The target is an EthD domain-containing protein from bacteria.

Target sequence: MVKYTVLVTRKAGLTWEEYDAYWKNHHGTVVKSVPEFMRHVRKYVQGHLVKGAMPFGAAGGYDGIAELWFDSVEELETAFKEPRYLAIIRPDELKFADLEKCMTFITEEIQVV

Starting binder sequence: SEEEEVRRLKEEILRLLAELAKYNKEKSRIVRKAFIKYGGDSIKFLKEAIEGLKETTEEAKEKARAAAQ

Computed backbone of the complex, before any changes:
């Protein structure tokens, strides 16, 4: 099992509240509406900043974190090449994220506790 | 032939991308880049891409219609 992590940078011109509301309330529905993508995904978690815990957009230049789990790197790669992901989900990301400034990485988890 | 079908489906994708660009040029550009970078040439891929593009294009048309009200 592997985890795909995205450090999310919000789209220029959005307030943090606009970004947060769209990602939380609308983008997840769009993702869930595409079973060809979702069949590969074992878990999807959005990390939204806790208000008052750190400066908005300050530490590291990121506004949130997306985490998705897949059975393997091959399943992950297949998921992100799904034509309906590319045509439906990826364009919806433009409504809240600056795709060129997001960082991504793939990890295996070691449970310490 | 399979080659003729692939060519026809690719032409339809280009037509749908041009239609989408009438309503949202940025979305059309992003989808085009994604298909070039990550896409395949199988008939299955191309047919599914067309279905997705139709959905995205209809959403863009609805947003344009709503903005004109």
């Amino acid at each position: 099992m592997v985890k795909y992590t995205v450090l999310v940078t919000r789209k220029a011109g959005l307030t943090w509240e606009e970004y947060d509301a769209y990602w939380k309330n609308h983008h997840g529905t769009v993702v869930k509406s595409v079973p060809e993508f979702m069949r590969h995904v074992r878990k999807y978690v959005q990390g939204h900043l806790v208000k008052g815990a750190m400066p908005f957009g300050a530490a590291g230049g990121y506004d949130g974190i997306a985490e998705l789990w897949f059975d393997s790197v091959e399943e992950l790669e297949t998921a992100f090449k799904e034509p309906r992901y590319l045509a439906i989900i990826r364009p919806d990301e433009l409504k809240f994220a600056d795709l060129e400034k997001c960082m991504t990485f793939i990890t295996e988890e070691i449970q310490v506790v | 032939s399979e080659e003729e079908e692939v060519r026809r489906l690719k032409e339809e994708i280009l037509r749908l991308l041009a239609e989408l660009a009438k309503y949202n040029k940025e979305k059309s550009r992003i989808v085009r880049k994604a298909f070039i970078k990550y896409g395949g040439d199988s008939i299955k891929f191309l047919k599914e891409a067309i279905e997705g593009l139709k959905e995205t294009t209809e959403e863009a048309k609805e947003k344009a219609r709503a903005a004109a009200q």

Every structure and binding outcome here is computed, and none has been measured in an experiment.

## Mutant 1: position 59

Swapping E to R at position 59 of the binder reduces predicted binding. On helix 3, E59 forms a salt bridge with target K95, although it also lies near the negative target D92. Arginine reverses the charge, and the mutant has no reliable placement on the target. The attraction to K95 may matter more than the repulsion from D92. The starting design remains the running best.

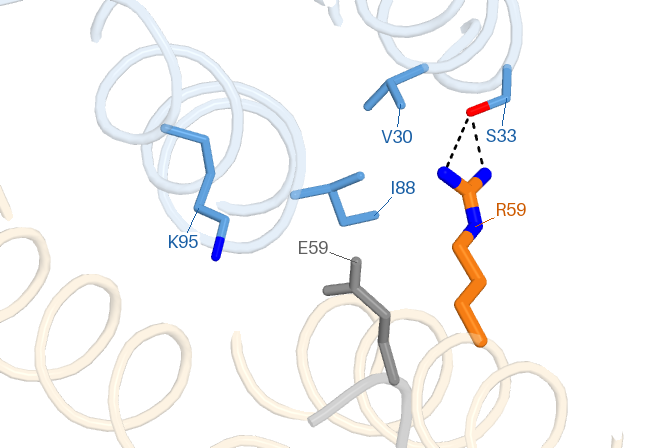
E to R at position 59, with the old side chain in gray, the new one in orange and target residues, including I88 and K95, in blue. In every panel, a dashed line is a polar contact in that particular model; the discussion ignores those that don't recur across predictions.

## Mutant 2: position 30

With I to L at position 30, the binder ranks worse than the running best. I30, on helix 2, rests against target L94. Leucine is similarly hydrophobic but branches farther from the backbone. The modelled complex is too uncertain for its contacts to explain the setback.

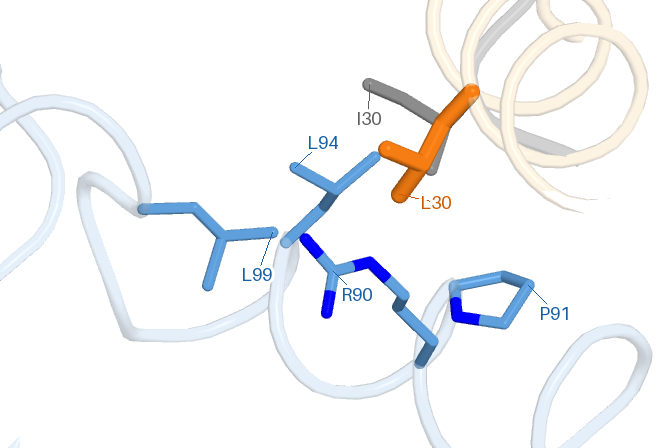
I to L at position 30, with target R90, P91, L94 and L99.

## Mutant 3: position 59

E to V at position 59 comes out behind in the prediction. Valine removes the charge conflict with target D92 but cannot pair with target K95, and no dependable binding mode emerges. Arginine and valine both give up that salt bridge, which suggests it is worth keeping.

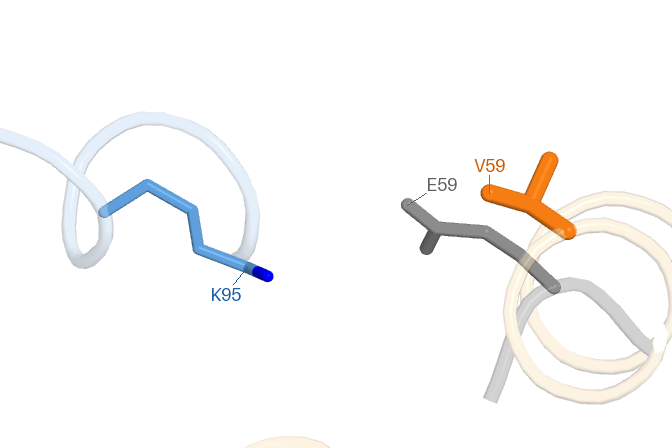
E to V at position 59, with target K95.

## Mutant 4: position 45

F to W at position 45 improves predicted binding. F45, on helix 3, lies against target P83. Tryptophan keeps that contact, reaches target L86 and forms a hydrogen bond to the backbone of target K81. Its larger ring system carries an NH donor that phenylalanine lacks, which plausibly suits a nonpolar patch edged by exposed backbone. This mutant becomes the running best.

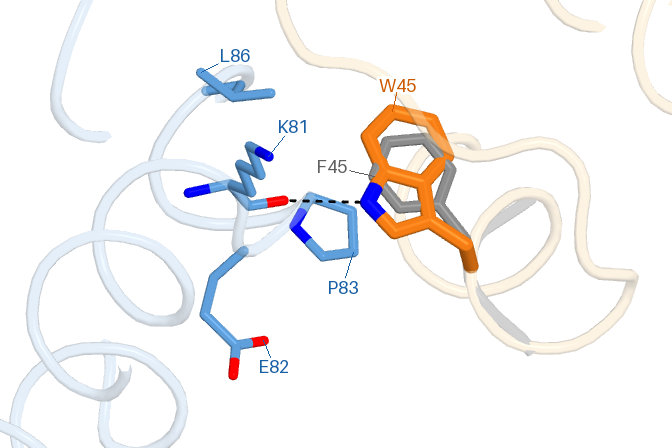
F to W at position 45, with target K81, E82, P83 and L86.

## Mutant 5: position 26

The mutant with E to Y at position 26 is predicted to bind much more weakly. E26, on helix 2, leans on target L94, whereas tyrosine finds no lasting partner. Binder V31 also loses target P91, and binder W45 loses target L86. The bulky ring may disturb how the binder sits, with effects well beyond its own position.

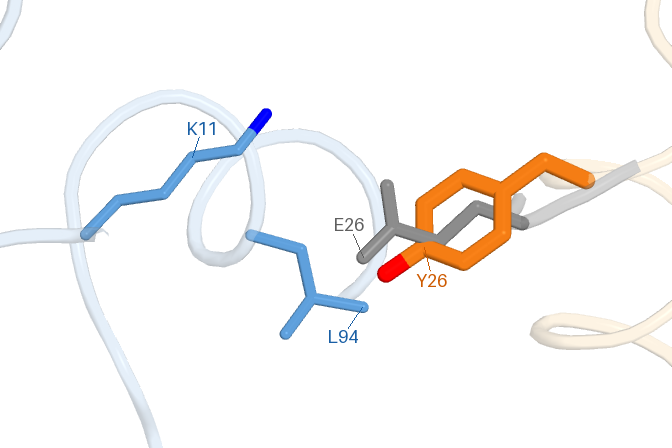
E to Y at position 26, with target K11 and L94.

## Mutant 6: position 51

Predicted binding is sharply reduced by E to Y at position 51. E51, on helix 3, only grazes target R84, and the tyrosine mutant cannot be placed with confidence. A negative charge near that arginine may help, but so light a contact does not explain so large a drop.

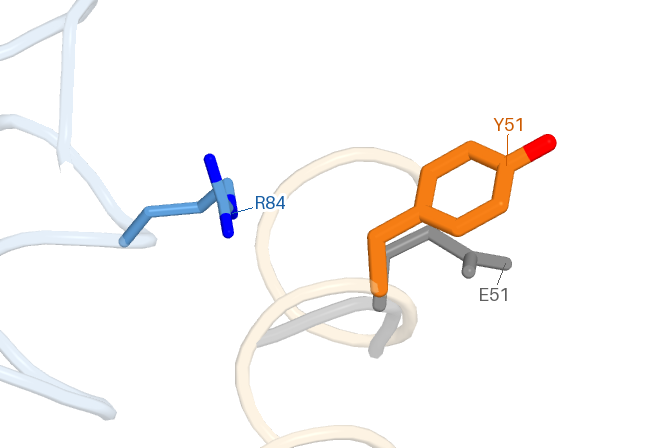
E to Y at position 51, with target R84.

## Mutant 7: position 49

A to K at position 49 ranks far worse than the running best. The small A49, on helix 3, just brushes target P83 and A87. With lysine, the arrangement of the complex becomes uncertain. A long, charged side chain probably fits poorly so close to these nonpolar residues.

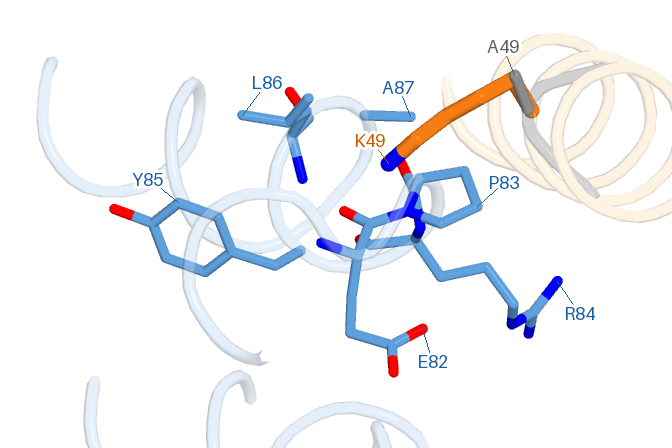
A to K at position 49, overlaid on the earlier design's pose, with target residues E82 through A87.

## Mutant 8: position 49

Swapping A to V at position 49 is predicted to diminish binding greatly. Valine might seem a natural way to firm up alanine's light touch on target P83 and A87, yet it yields no convincing complex. Since a nonpolar replacement falls behind as a charged one does, size is the likelier shared problem.

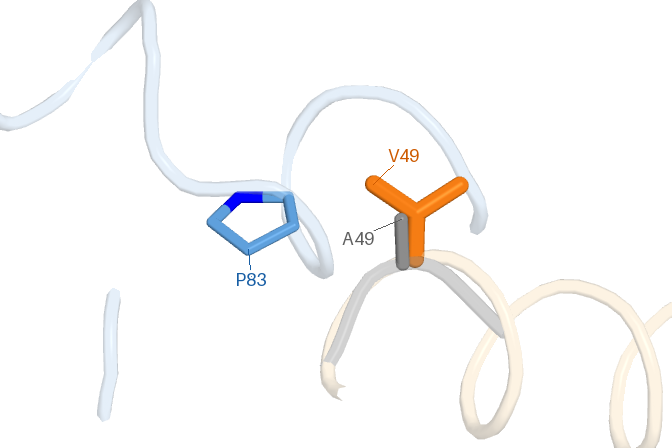
A to V at position 49, overlaid on the earlier design's pose, with target P83.

## Mutant 9: position 30

I to L at position 30, now in the binder carrying W45, comes out far ahead in the prediction. Where isoleucine meets only target L94, leucine nestles among target R90, P91, L94 and L99. Its shape appears to fit this largely nonpolar patch better, although binder W45 gives up its contact with target L86.

The same swap ranks worse in mutant 2, which differs only in having F45. Its benefit therefore seems to depend on the tryptophan, though the contacts do not show why. The running best now carries L30 and W45.

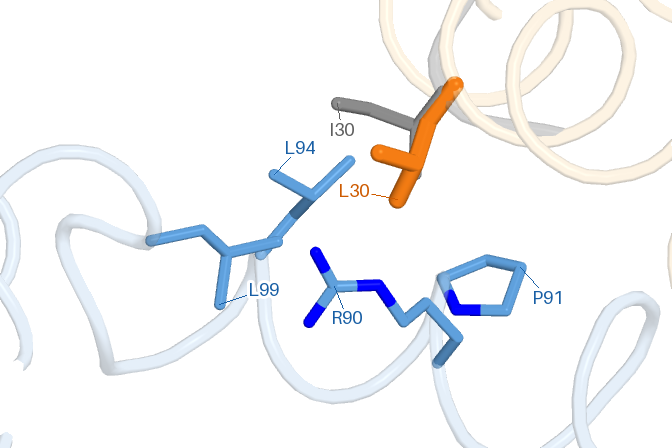
I to L at position 30, shown with R90, P91, L94 and L99 of the target.

## Mutant 10: position 49

With A to Y at position 49, predicted binding is greatly reduced. Tyrosine presses against target P83, L86 and A87, making more local contact than alanine does. However, the binder shifts: its E26 leaves target L94, and its L30 leaves target R90 and L99. As with lysine and valine, there seems to be too little room, and making space costs contacts on helix 2.

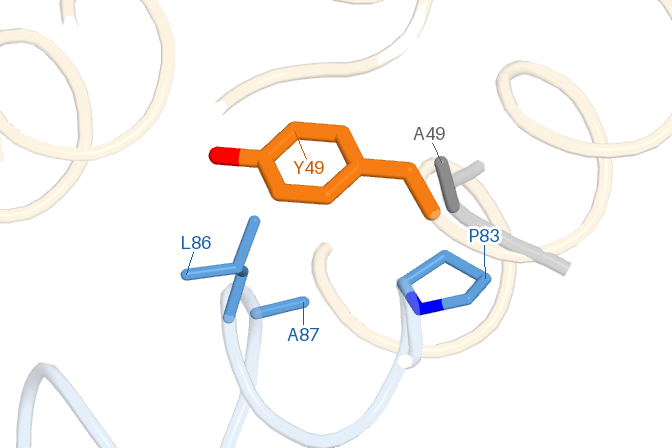
A to Y at position 49, with target P83, L86 and A87.

## Mutant 11: position 34

A to V at position 34 comes out far behind in the prediction. A34, on helix 2, touches target L86, and valine extends to target R90 and P91 as well. New contacts appear elsewhere, including a salt bridge from binder K37 to target E100. Meanwhile, binder E26, K27 and L30 lose their contacts with target L94, P91 and R90, respectively. The added bulk seems to push helix 2 into a poorer fit.

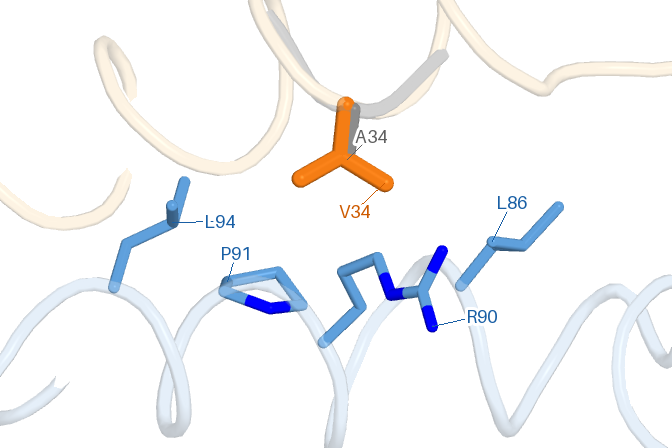
A to V at position 34, with the old binder overlaid on the new pose beside target L86, R90, P91 and L94.

## Mutant 12: position 53

The binder ranks much worse with L to F at position 53. L53, on helix 3, makes only glancing contact with target A87, and the phenylalanine mutant has no well-defined position on the target. The rigid ring could crowd the interface or the binder's own core, but the contacts leave the cause open.

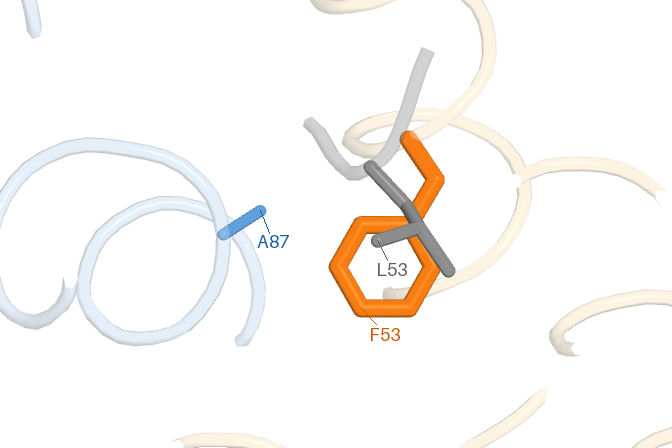
L to F at position 53, with target A87.

## Mutant 13: position 34

A to G at position 34 is predicted to boost binding. Alanine's methyl group sits against target L86, while glycine hardly reaches it, so added contact does not explain the gain. Taken with the valine result, this suggests that less bulk lets helix 2 settle more comfortably, despite glycine's usual cost to helix stability. G34 joins L30 and W45 in the running best.

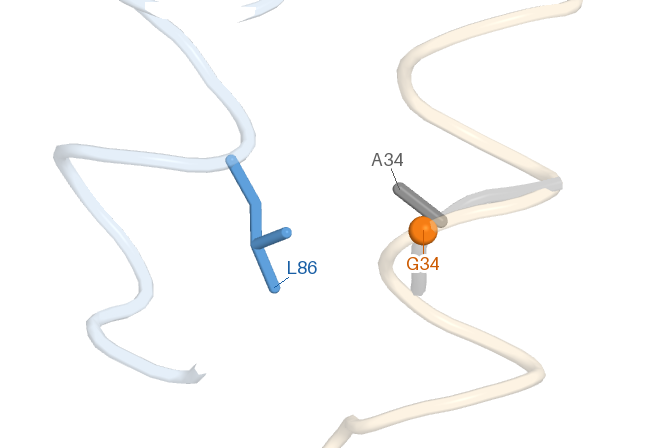
A to G at position 34, with target L86.

## Mutant 14: position 38

After a swap of Y to F at position 38, the binder is predicted to bind far more weakly. At this helix 2 position, either ring lies against target K81 and L86, so the contacts offer no explanation. The only chemical difference is tyrosine's hydroxyl, which may suit a partly water-exposed edge of the interface.

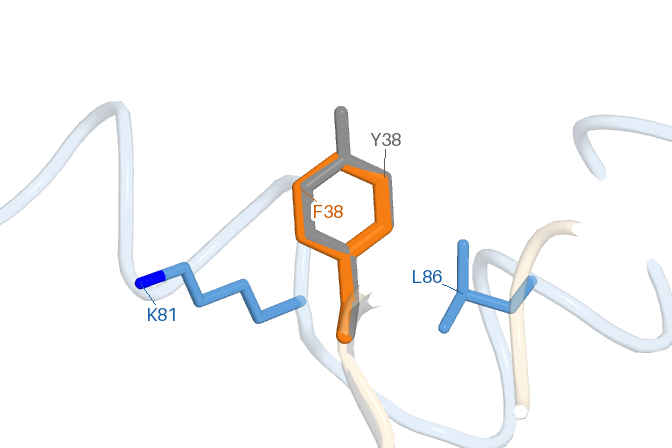
Y to F at position 38, with target K81 and L86.

## Mutant 15: position 55

E to G at position 55 sharply reduces predicted binding. E55 forms a salt bridge with target R84 and rests against target I88. Glycine can do neither, and the binder's placement becomes unreliable. It may also loosen helix 3, and this swap cannot separate the effects of charge, packing and flexibility.

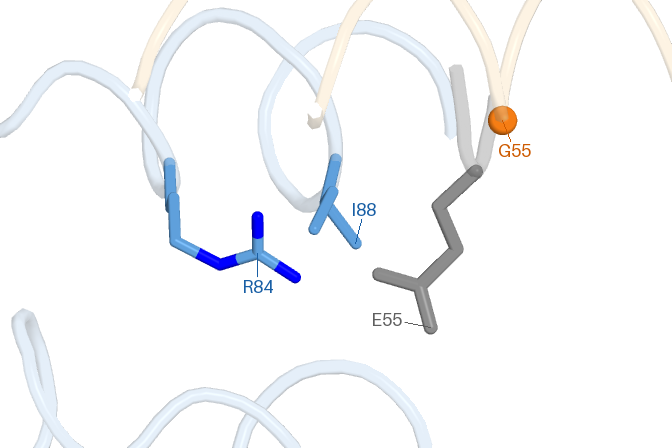
E to G at position 55, with target R84 and I88.

## Mutant 16: position 27

The mutant with K to L at position 27 ranks far worse. K27, on helix 2, touches target P91 but sits near the positive target K95. Leucine keeps the proline contact and removes the apparent repulsion. Yet binder L30 loses target R90 and binder E55 loses target I88, and these losses may outweigh any local relief.

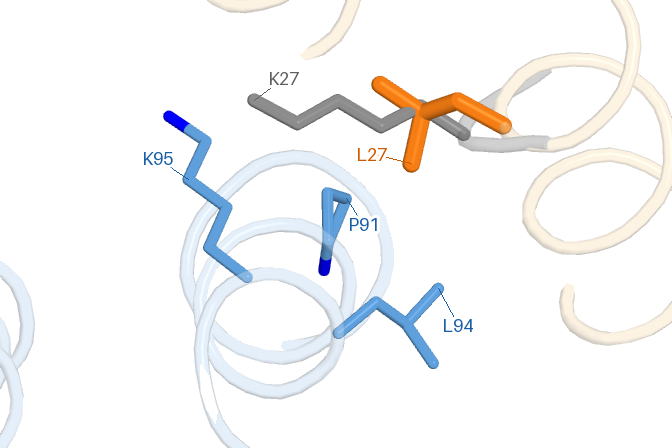
K to L at position 27, with target P91, L94 and K95.

## Mutant 17: position 48

Predicted binding is essentially unchanged by E to Q at position 48. E48, on helix 3, contacts target P83 and lies near the negative target E82. Glutamine preserves the contact and removes the charge, so that repulsion probably costs little. The swap is not carried forward.

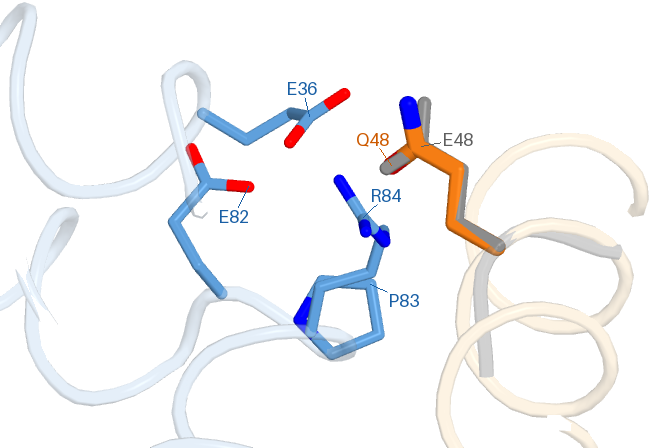
E to Q at position 48, with target E36, E82, P83 and R84.

## The overall best and what the predictions favor

Mutant 13 is the overall best and ranks far better than the start, with a confidently modelled interface. It combines I to L at position 30, A to G at position 34 and F to W at position 45.

Final binder sequence: SEEEEVRRLKEEILRLLAELAKYNKEKSRLVRKGFIKYGGDSIKWLKEAIEGLKETTEEAKEKARAAAQ

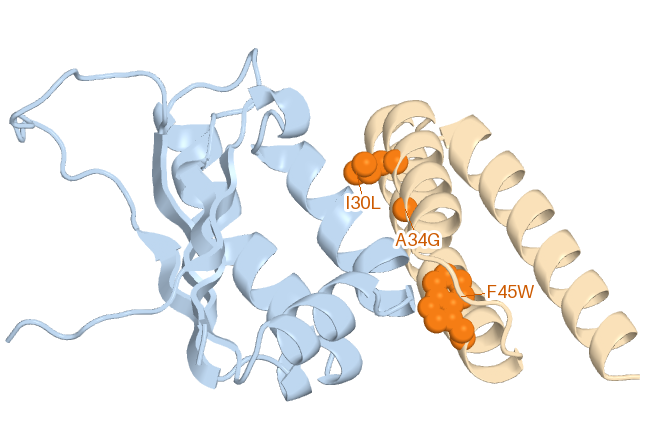
The whole final complex, with the target in pale blue, the binder in pale orange and the side chains that differ from the start as orange spheres.

The predictions favor a binder whose helices 2 and 3 cover the mostly helical target stretch from K81 to L99. On helix 2, leucine at position 30 meets target R90, L94 and L99, and is favored when W45 is present. Binder V31 and F35 cover the nonpolar surface formed by target L86, A87 and P91, while position 38 prefers tyrosine to phenylalanine. On helix 3, tryptophan at position 45 combines packing against target P83 with a hydrogen bond to the backbone of target K81.

Around these residues, the predictions favor glutamates at binder positions 55 and 59, paired with target R84 and K95. Binder T56 adds a hydrogen bond to the backbone of target A87, and position 48 accepts either glutamate or glutamine. Small residues rank best where room seems tight, with glycine at position 34 and alanine at position 49.

The swaps to avoid, by these predictions, are those that add bulk at binder positions 34, 49 or 53, give up either salt bridge, or replace the charged E26, K27 or E51 with large, more hydrophobic side chains. In the modelled complexes, this target favors a binder that keeps both helices seated over one that gains local contact at their expense.